# Mutating a minibinder against bacterial single-stranded DNA-binding protein

The target is bacterial single-stranded DNA-binding protein.

Target sequence: MKNLNRFQFIGNLTKDTELRYTAKSTPIAIFDIAVNWSYKEQESGEVKEYTDFFRIKVWGKAAENAAKFLGKGSQVFVEGSMRNTQYESNGQKVYGIDYIAENIQYLNTKSPASSPAAAGNEN

Starting binder sequence: MTEKEAKELKSKLVSILKKNGLTKKDYLVNYKVFPDGDAAVAMYDKNGNFISYDYDKAYYKNKEYTLDEFVEELKKLRDQ

Predicted starting complex, target first:
Amino acid sequence: MKNLNRFQFIGNLTKDTELRYTAKSTPIAIFDIAVNWSYKEQESGEVKEYTDFFRIKVWGKAAENAAKFLGKGSQVFVEGSMRNTQYESNGQKVYGIDYIAENIQYLNTKSPASSPAAAGNEN
Amino acid sequence: MTEKEAKELKSKLVSILKKNGLTKKDYLVNYKVFPDGDAAVAMYDKNGNFISYDYDKAYYKNKEYTLDEFVEELKKLRDQ
């Protein structure tokens, strides 16, 4: 049996997608999504709401597409896998988790402020 | 944004909404600070619809509103 390492989120971008390129010119995009959830407390009948925030990374052509179409407020379905991370900051090790998108569905899009998508056929 | 900017934004939004008669049952505003010190703010109506805002504008249910128009949309939802 293979192991399983998967996440699935539906959420909204809290800022425009950031696009960068590595030294080898590989595109990488980063976007943060907010995921709201709620439940009703049985004893009080009060609805409790919570928001979780996830930083999503995506590589390659999908990164360039995300930067082109996914601005603040866009809603996505994203799924992929998690990777442990470790790096040094100010002489100390920082441990974290990268959420690497492998599939992104654009549920509702709002163009980034710097997007050329509204420019049409300027090529 | 910084954590300070996120706290100030949350406080400003809550103040505006409360001045207009809205309560915590009508909206949710939260923020998070990531390990690198960067922060994010999220806002929702009472039905879980995301509200994107920037200075004096809100994007809500695929339409753009001024803050005054947006506040009126939340009042309409409250009164349904």

Every structure and every effect on binding described here is computed rather than measured.

## 1. Positions 29, 34 and 44

This variant has isoleucine in place of Val29, tryptophan in place of Phe34 and phenylalanine in place of Tyr44. It is predicted to bind more strongly than the starting design and becomes the baseline for further mutations.

On the binder's first strand, Trp34 keeps the old ring's contacts with target Asp32, Phe53 and Arg55, reaches Phe54 and hydrogen-bonds to Asp32. On the second strand, Phe44 trades a hydrogen bond to the backbone of target Ala34 for packing against that residue. Ile29 makes no lasting contact. The larger indole surface plausibly helps, but no mutation can be credited alone.

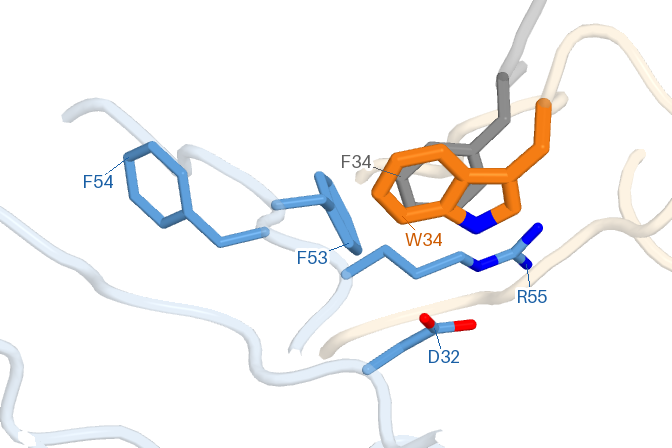
Tryptophan (orange) in place of binder Phe34 (gray), with target Asp32, Phe53, Phe54 and Arg55 in blue. These views use one predicted model apiece and draw its polar contacts as dashes; the text follows the consensus of the predictions, so the two can differ.

## 2. Positions 34 and 35

Put tyrosine in place of Trp34 and aspartate in place of Pro35, and the design ends up a weaker predicted binder than the baseline.

Tyr34 still meets target Asp32 and Arg55, but loses Phe53, Phe54 and the hydrogen bond. Loop position 35 only grazes target Tyr87 either way, so lost aromatic packing is the likelier cause. Neither mutation is kept.

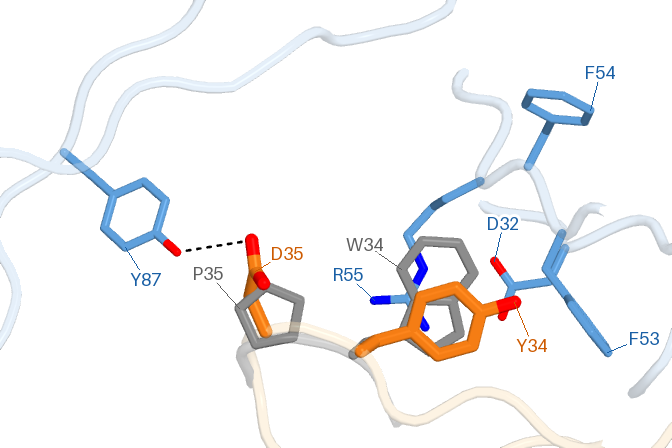
Tyrosine in place of binder Trp34 and aspartate in place of Pro35, with target Asp32, Phe53, Phe54, Arg55 and Tyr87.

## 3. Positions 35 and 38

If the binder takes on alanine in place of both Pro35 and Asp38, its engagement with the target is expected to suffer. The baseline stands.

On the second strand, Asp38 forms salt bridges with target Lys15 and Arg55. Alanine loses both, while position 35 remains peripheral. The bridges seem to be worth more than any repulsion from the nearby target Asp32.

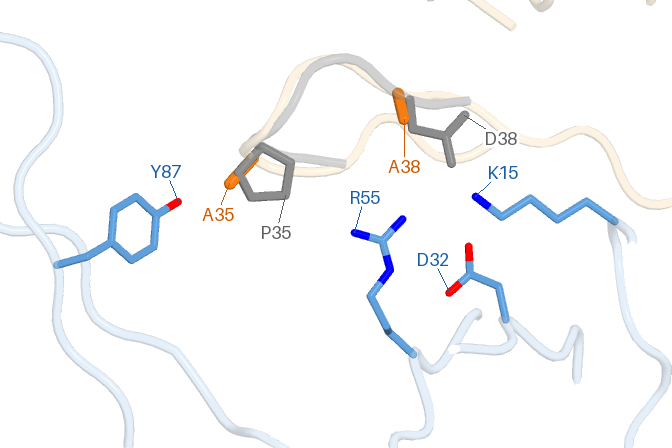
Alanine in place of binder Pro35 and Asp38, with target Lys15, Asp32, Arg55 and Tyr87.

## 4. Positions 44, 50 and 53

Assuming the binder acquires tyrosine in place of Phe44, arginine in place of Phe50 and phenylalanine in place of Tyr53, the modelled complex is far less stable. All three are dropped.

No reliable binding arrangement emerges, so only the old contacts offer clues. Binder Tyr53 bonds to target Lys72 through its backbone, which phenylalanine retains, and the starting design accommodates Tyr44. Suspicion therefore falls on loop position 50, where a flexible, charged side chain replaces a ring lying against target Asn12 and Gly73.

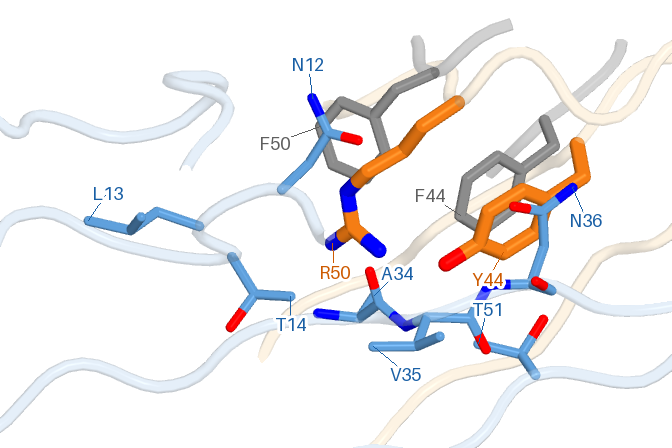
Tyrosine in place of binder Phe44 and arginine in place of Phe50, overlaid on the earlier pose near target Asn12, Ala34, Asn36 and Thr51.

## 5. Positions 31 and 45

In the variant with tryptophan in place of Tyr31 and alanine in place of Asp45, predicted recognition of the target is poorer, and the baseline stays.

These strand positions contribute little directly: either ring at 31 only brushes target Phe53, and 45 has no stable contact. Elsewhere, binder Asn30 gains a hydrogen bond to target Thr51, while Trp34 loses its bond to target Asp32. That exchange does not clearly explain the decline.

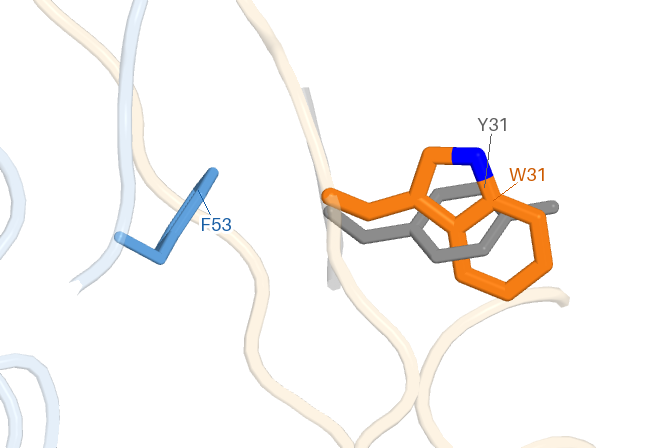
Tryptophan in place of binder Tyr31, with target Phe53.

## 6. Positions 34, 42 and 48

Relative to the baseline, a variant with lysine in place of Trp34, asparagine in place of Ala42 and leucine in place of Gly48 is predicted to bind far worse. It is set aside.

Its position on the target is uncertain. In the baseline, Trp34 and Ala42 both lie against target Phe53, and polar replacements may suit that ring poorly. Loop residue Gly48 scarcely reaches target Asn36, though leucine there could strain the backbone.

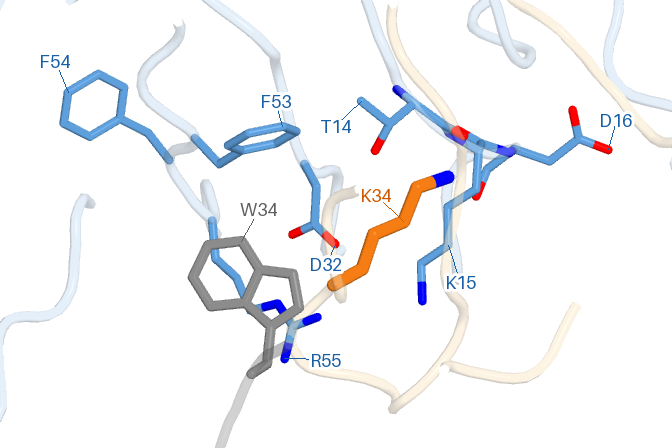
Lysine in place of binder Trp34, overlaid on the earlier pose near target Asp32, Phe53, Phe54 and Arg55.

## 7. Positions 31 and 59

Binding is next assessed with valine in place of Tyr31 and aspartate in place of Tyr59. The variant is predicted to bind more strongly and becomes the baseline.

On the fourth strand, Asp59 keeps tyrosine's contact with target Lys110 and adds a salt bridge, while binder Asn62 gains a hydrogen bond to the same lysine. Position 31 still only skims target Phe53, so charge pairing is the more plausible contributor. As in variant 5, binder Asn30 gains its hydrogen bond and Trp34 loses its own, suggesting that this exchange decides neither outcome.

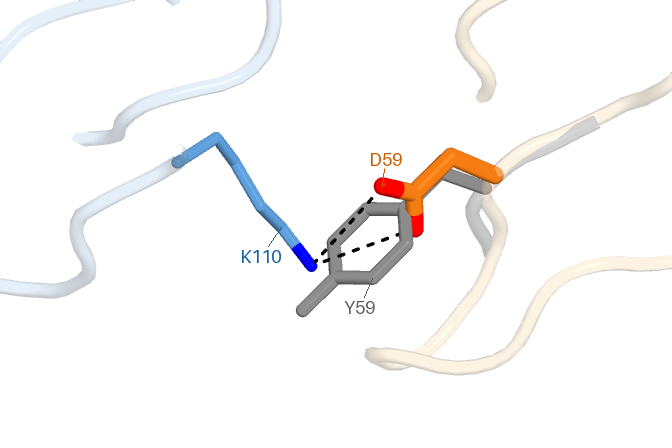
Aspartate in place of binder Tyr59, with target Lys110.

## 8. Positions 40 and 54

Put valine in place of Ala40 and glutamine in place of Asp54, and predicted binding ends up far weaker. Neither is retained.

Ala40, on the second strand, sits against target Thr14, whereas Asp54, on the third, has no persistent target contact. The variant cannot be placed reliably. A branched valine may crowd a space suited to a methyl group, although Asp54 could matter to the binder's own fold.

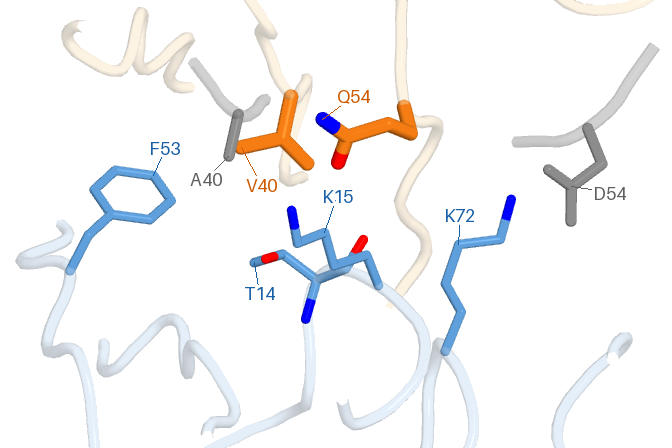
Valine in place of binder Ala40 and glutamine in place of Asp54, with target Thr14, Lys15, Phe53 and Lys72.

## 9. Positions 30 and 32

If the first strand takes on leucine in place of Asn30 and tyrosine in place of Lys32, engagement is expected to be impaired. The baseline holds.

Leu30 still touches target Thr51 but cannot hydrogen-bond through its side chain, and it loses contact with target Phe53. Tyr32 meets that ring, as lysine does. Packing against target Glu49 and Ala34 also disappears elsewhere, so losing a polar anchor may shift the sheet.

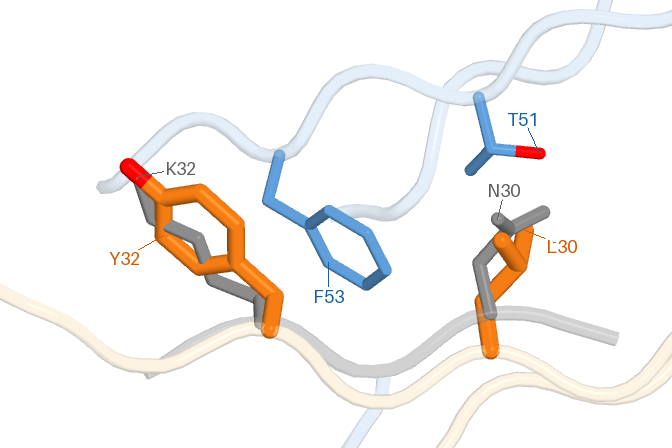
Leucine in place of binder Asn30 and tyrosine in place of Lys32, with target Thr51 and Phe53.

## 10. Positions 40 and 54

Assuming the binder acquires leucine in place of Ala40 and serine in place of Asp54, the complex is predicted to be much less stable. Both are discarded.

As in variant 8, no trustworthy arrangement appears. This supports the idea of limited room beside target Thr14, but both variants also remove binder Asp54, so the two explanations remain entangled.

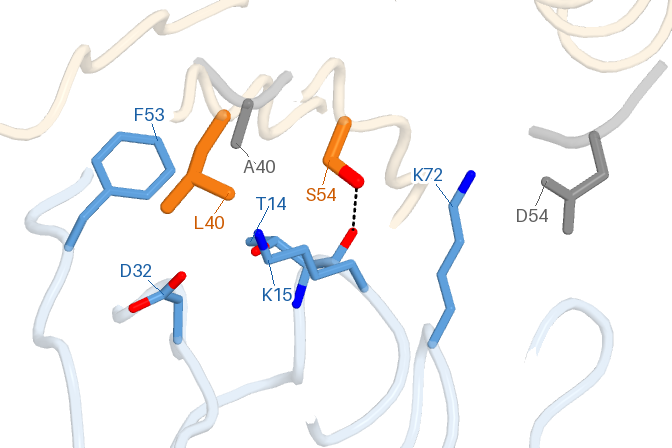
Leucine in place of binder Ala40 and serine in place of Asp54, with target Thr14, Lys15, Asp32, Phe53 and Lys72.

## 11. Positions 28 and 62

With valine in place of Leu28 and serine in place of Asn62, computed recognition is far poorer, and the baseline is unchanged.

On the first strand, Val28 keeps leucine's contact with target Glu49 but loses Tyr50. Loop residue Asn62 hydrogen-bonds to target Asn108 and Lys110, whereas serine holds neither. Both mutations preserve general chemical character while shortening the side chain, which suggests that reach matters.

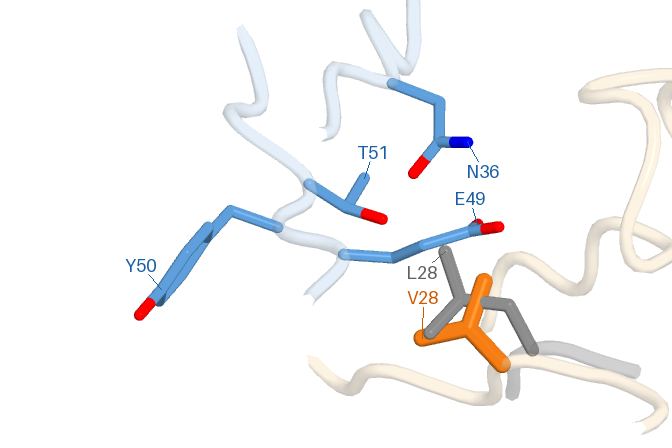
Valine in place of binder Leu28, with target Asn36, Glu49, Tyr50 and Thr51.

## 12. Positions 30 and 32

Relative to the baseline, tyrosine in place of Asn30 with valine in place of Lys32 is expected to bind far worse. Neither goes forward.

The original residues both lie against target Phe53, and Asn30 bonds to target Thr51. The variant has no dependable placement to inspect. A bulky ring at 30 may not fit, and valine may lack the reach of lysine's hydrocarbon stem.

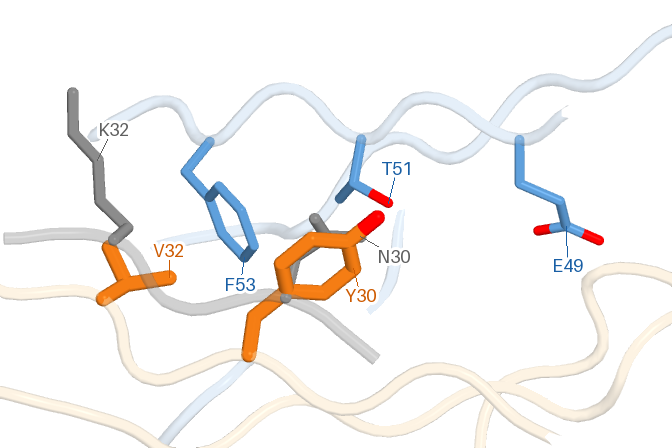
Tyrosine in place of binder Asn30 and valine in place of Lys32, with target Glu49, Thr51 and Phe53.

## 13. Positions 30 and 70

The variant assessed here has aspartate in place of Asn30 and leucine in place of Phe70. Its predicted binding is stronger, making it the new baseline.

Asp30 preserves asparagine's contacts with target Thr51 and Phe53 and adds a hydrogen bond to the Thr51 backbone. A carboxylate is similar in size to an amide but accepts hydrogen bonds at both tips, which may suit this spot. Position 70, in the second helix, has no regular target contact, though an indirect contribution remains possible.

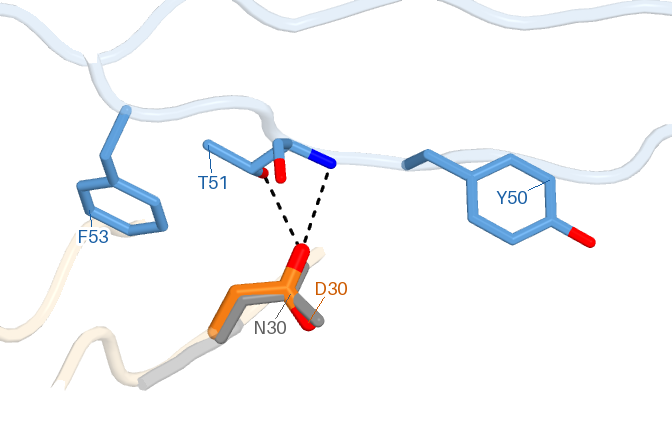
Aspartate in place of binder Asn30, with target Tyr50, Thr51 and Phe53.

## 14. Positions 32 and 44

Put glycine in place of Lys32 and tyrosine in place of Phe44, and the modelled binding ends up weaker. The baseline remains.

Gly32 gives up most of the contact with target Phe53, although binder Ala40 now meets that ring. Tyr44 keeps target Asn36 but exchanges Ala34 for Thr51. Either change in packing could be responsible, and glycine may also loosen the strand.

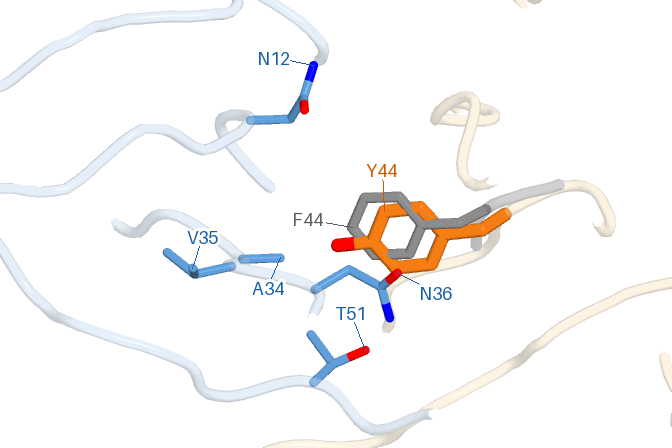
Tyrosine in place of binder Phe44, with target Ala34, Asn36 and Thr51.

## 15. Positions 38, 42 and 50

If the binder takes on proline in place of Asp38, glycine in place of Ala42 and valine in place of Phe50, predicted engagement is severely impaired. None is adopted.

No convincing complex is modelled. The mutations remove the charge facing target Lys15 and Arg55, the methyl against Phe53 and the ring over Asn12 and Gly73. Proline and glycine may also destabilize the second strand.

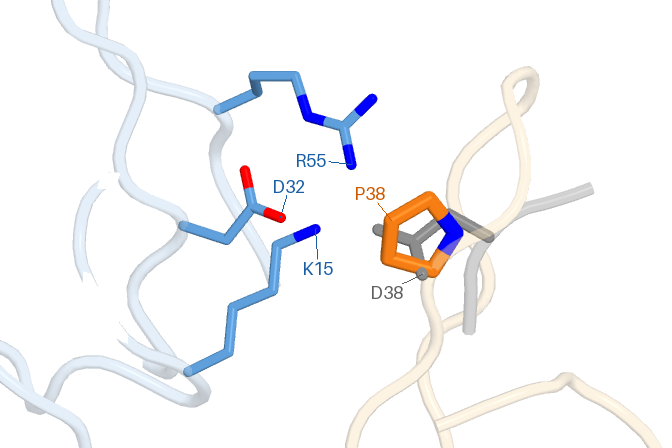
Proline in place of binder Asp38, overlaid on the earlier pose near target Lys15, Asp32 and Arg55.

## 16. Positions 38 and 44

Assuming the binder acquires glutamate in place of Asp38 and aspartate in place of Phe44, the computed complex is far less stable, so the baseline is kept.

Glu38 preserves the salt bridges and avoids the close approach to target Asp32. Asp44 hydrogen-bonds to target Asn36 but gives up the ring's packing there and on Ala34, making it the likelier culprit. New contacts appear, including a salt bridge from binder Lys46 to target Glu49, but binder Asp30 and Tyr53 lose hydrogen bonds and Asp59 loses packing.

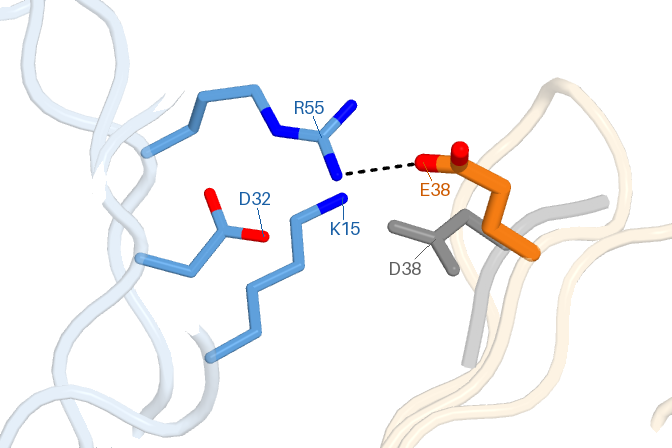
Glutamate in place of binder Asp38, with target Lys15, Asp32 and Arg55.

## 17. Positions 36, 46 and 52

In the variant with serine in place of Asp36, arginine in place of Lys46 and aspartate in place of Ser52, predicted recognition is poorer. These mutations are left behind.

Loop position 36 loses its salt bridge to target Arg55, while 46 stays at the fringe of target Glu49. On the third strand, Asp52 settles against target Lys72 and Gly73 and pairs with the lysine's charge. A new salt bridge apparently need not repay the loss of another.

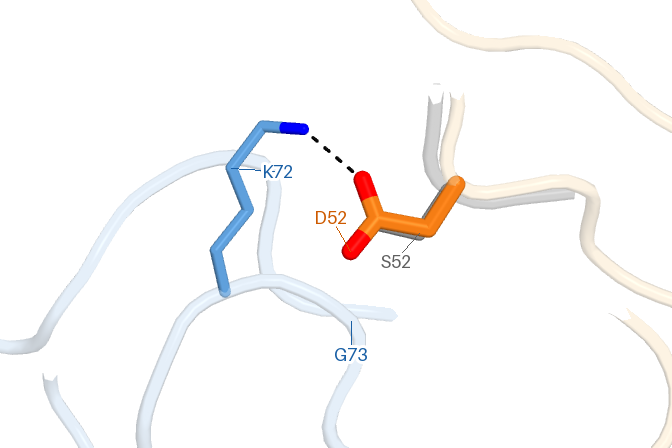
Aspartate in place of binder Ser52, with target Lys72 and Gly73.

## The resulting design

Variant 13 is the best overall and is predicted to bind far better than the start, with a confidently modelled interface. It carries Ile29, Asp30, Val31, Trp34, Phe44, Asp59 and Leu70.

Final binder sequence: MTEKEAKELKSKLVSILKKNGLTKKDYLIDVKVWPDGDAAVAMFDKNGNFISYDYDKADYKNKEYTLDELVEELKKLRDQ

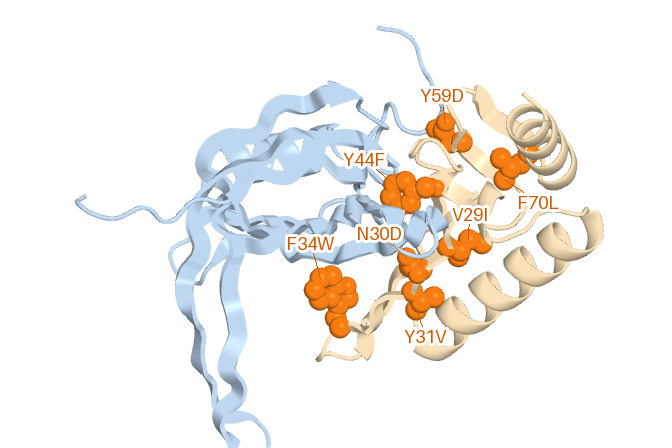
The final complex, with the target pale blue, the binder pale orange and side chains that differ from the start as orange spheres.

## What this target wants from a binder

Because every variant combines mutations, preferences at single positions are inferences.

The predictions favor close packing around target Phe53, supplied by a large aromatic at binder position 34, a long side chain at 32 and alanine at 42. They also favor phenylalanine at 44 against target Ala34 and Asn36, phenylalanine at 50 against Asn12 and Gly73, leucine at 28 reaching Tyr50, and a small residue at 40 beside Thr14.

Among polar contacts, they favor acidic binder residues at 36, 38 and 59, facing the target's Arg55, Lys15 and Lys110. Aspartate at 30 supplies hydrogen bonds to target Thr51, asparagine at 62 to Asn108 and Lys110, and the backbone at 53 to Lys72.

The predictions disfavor extra bulk at binder positions 30 and 40, shorter side chains at 28, 32 and 62, and loss of the acids at 36 and 38. They also argue against introducing glycine or proline into the contacting strands, or putting charged residues in place of the rings at 34, 44 and 50.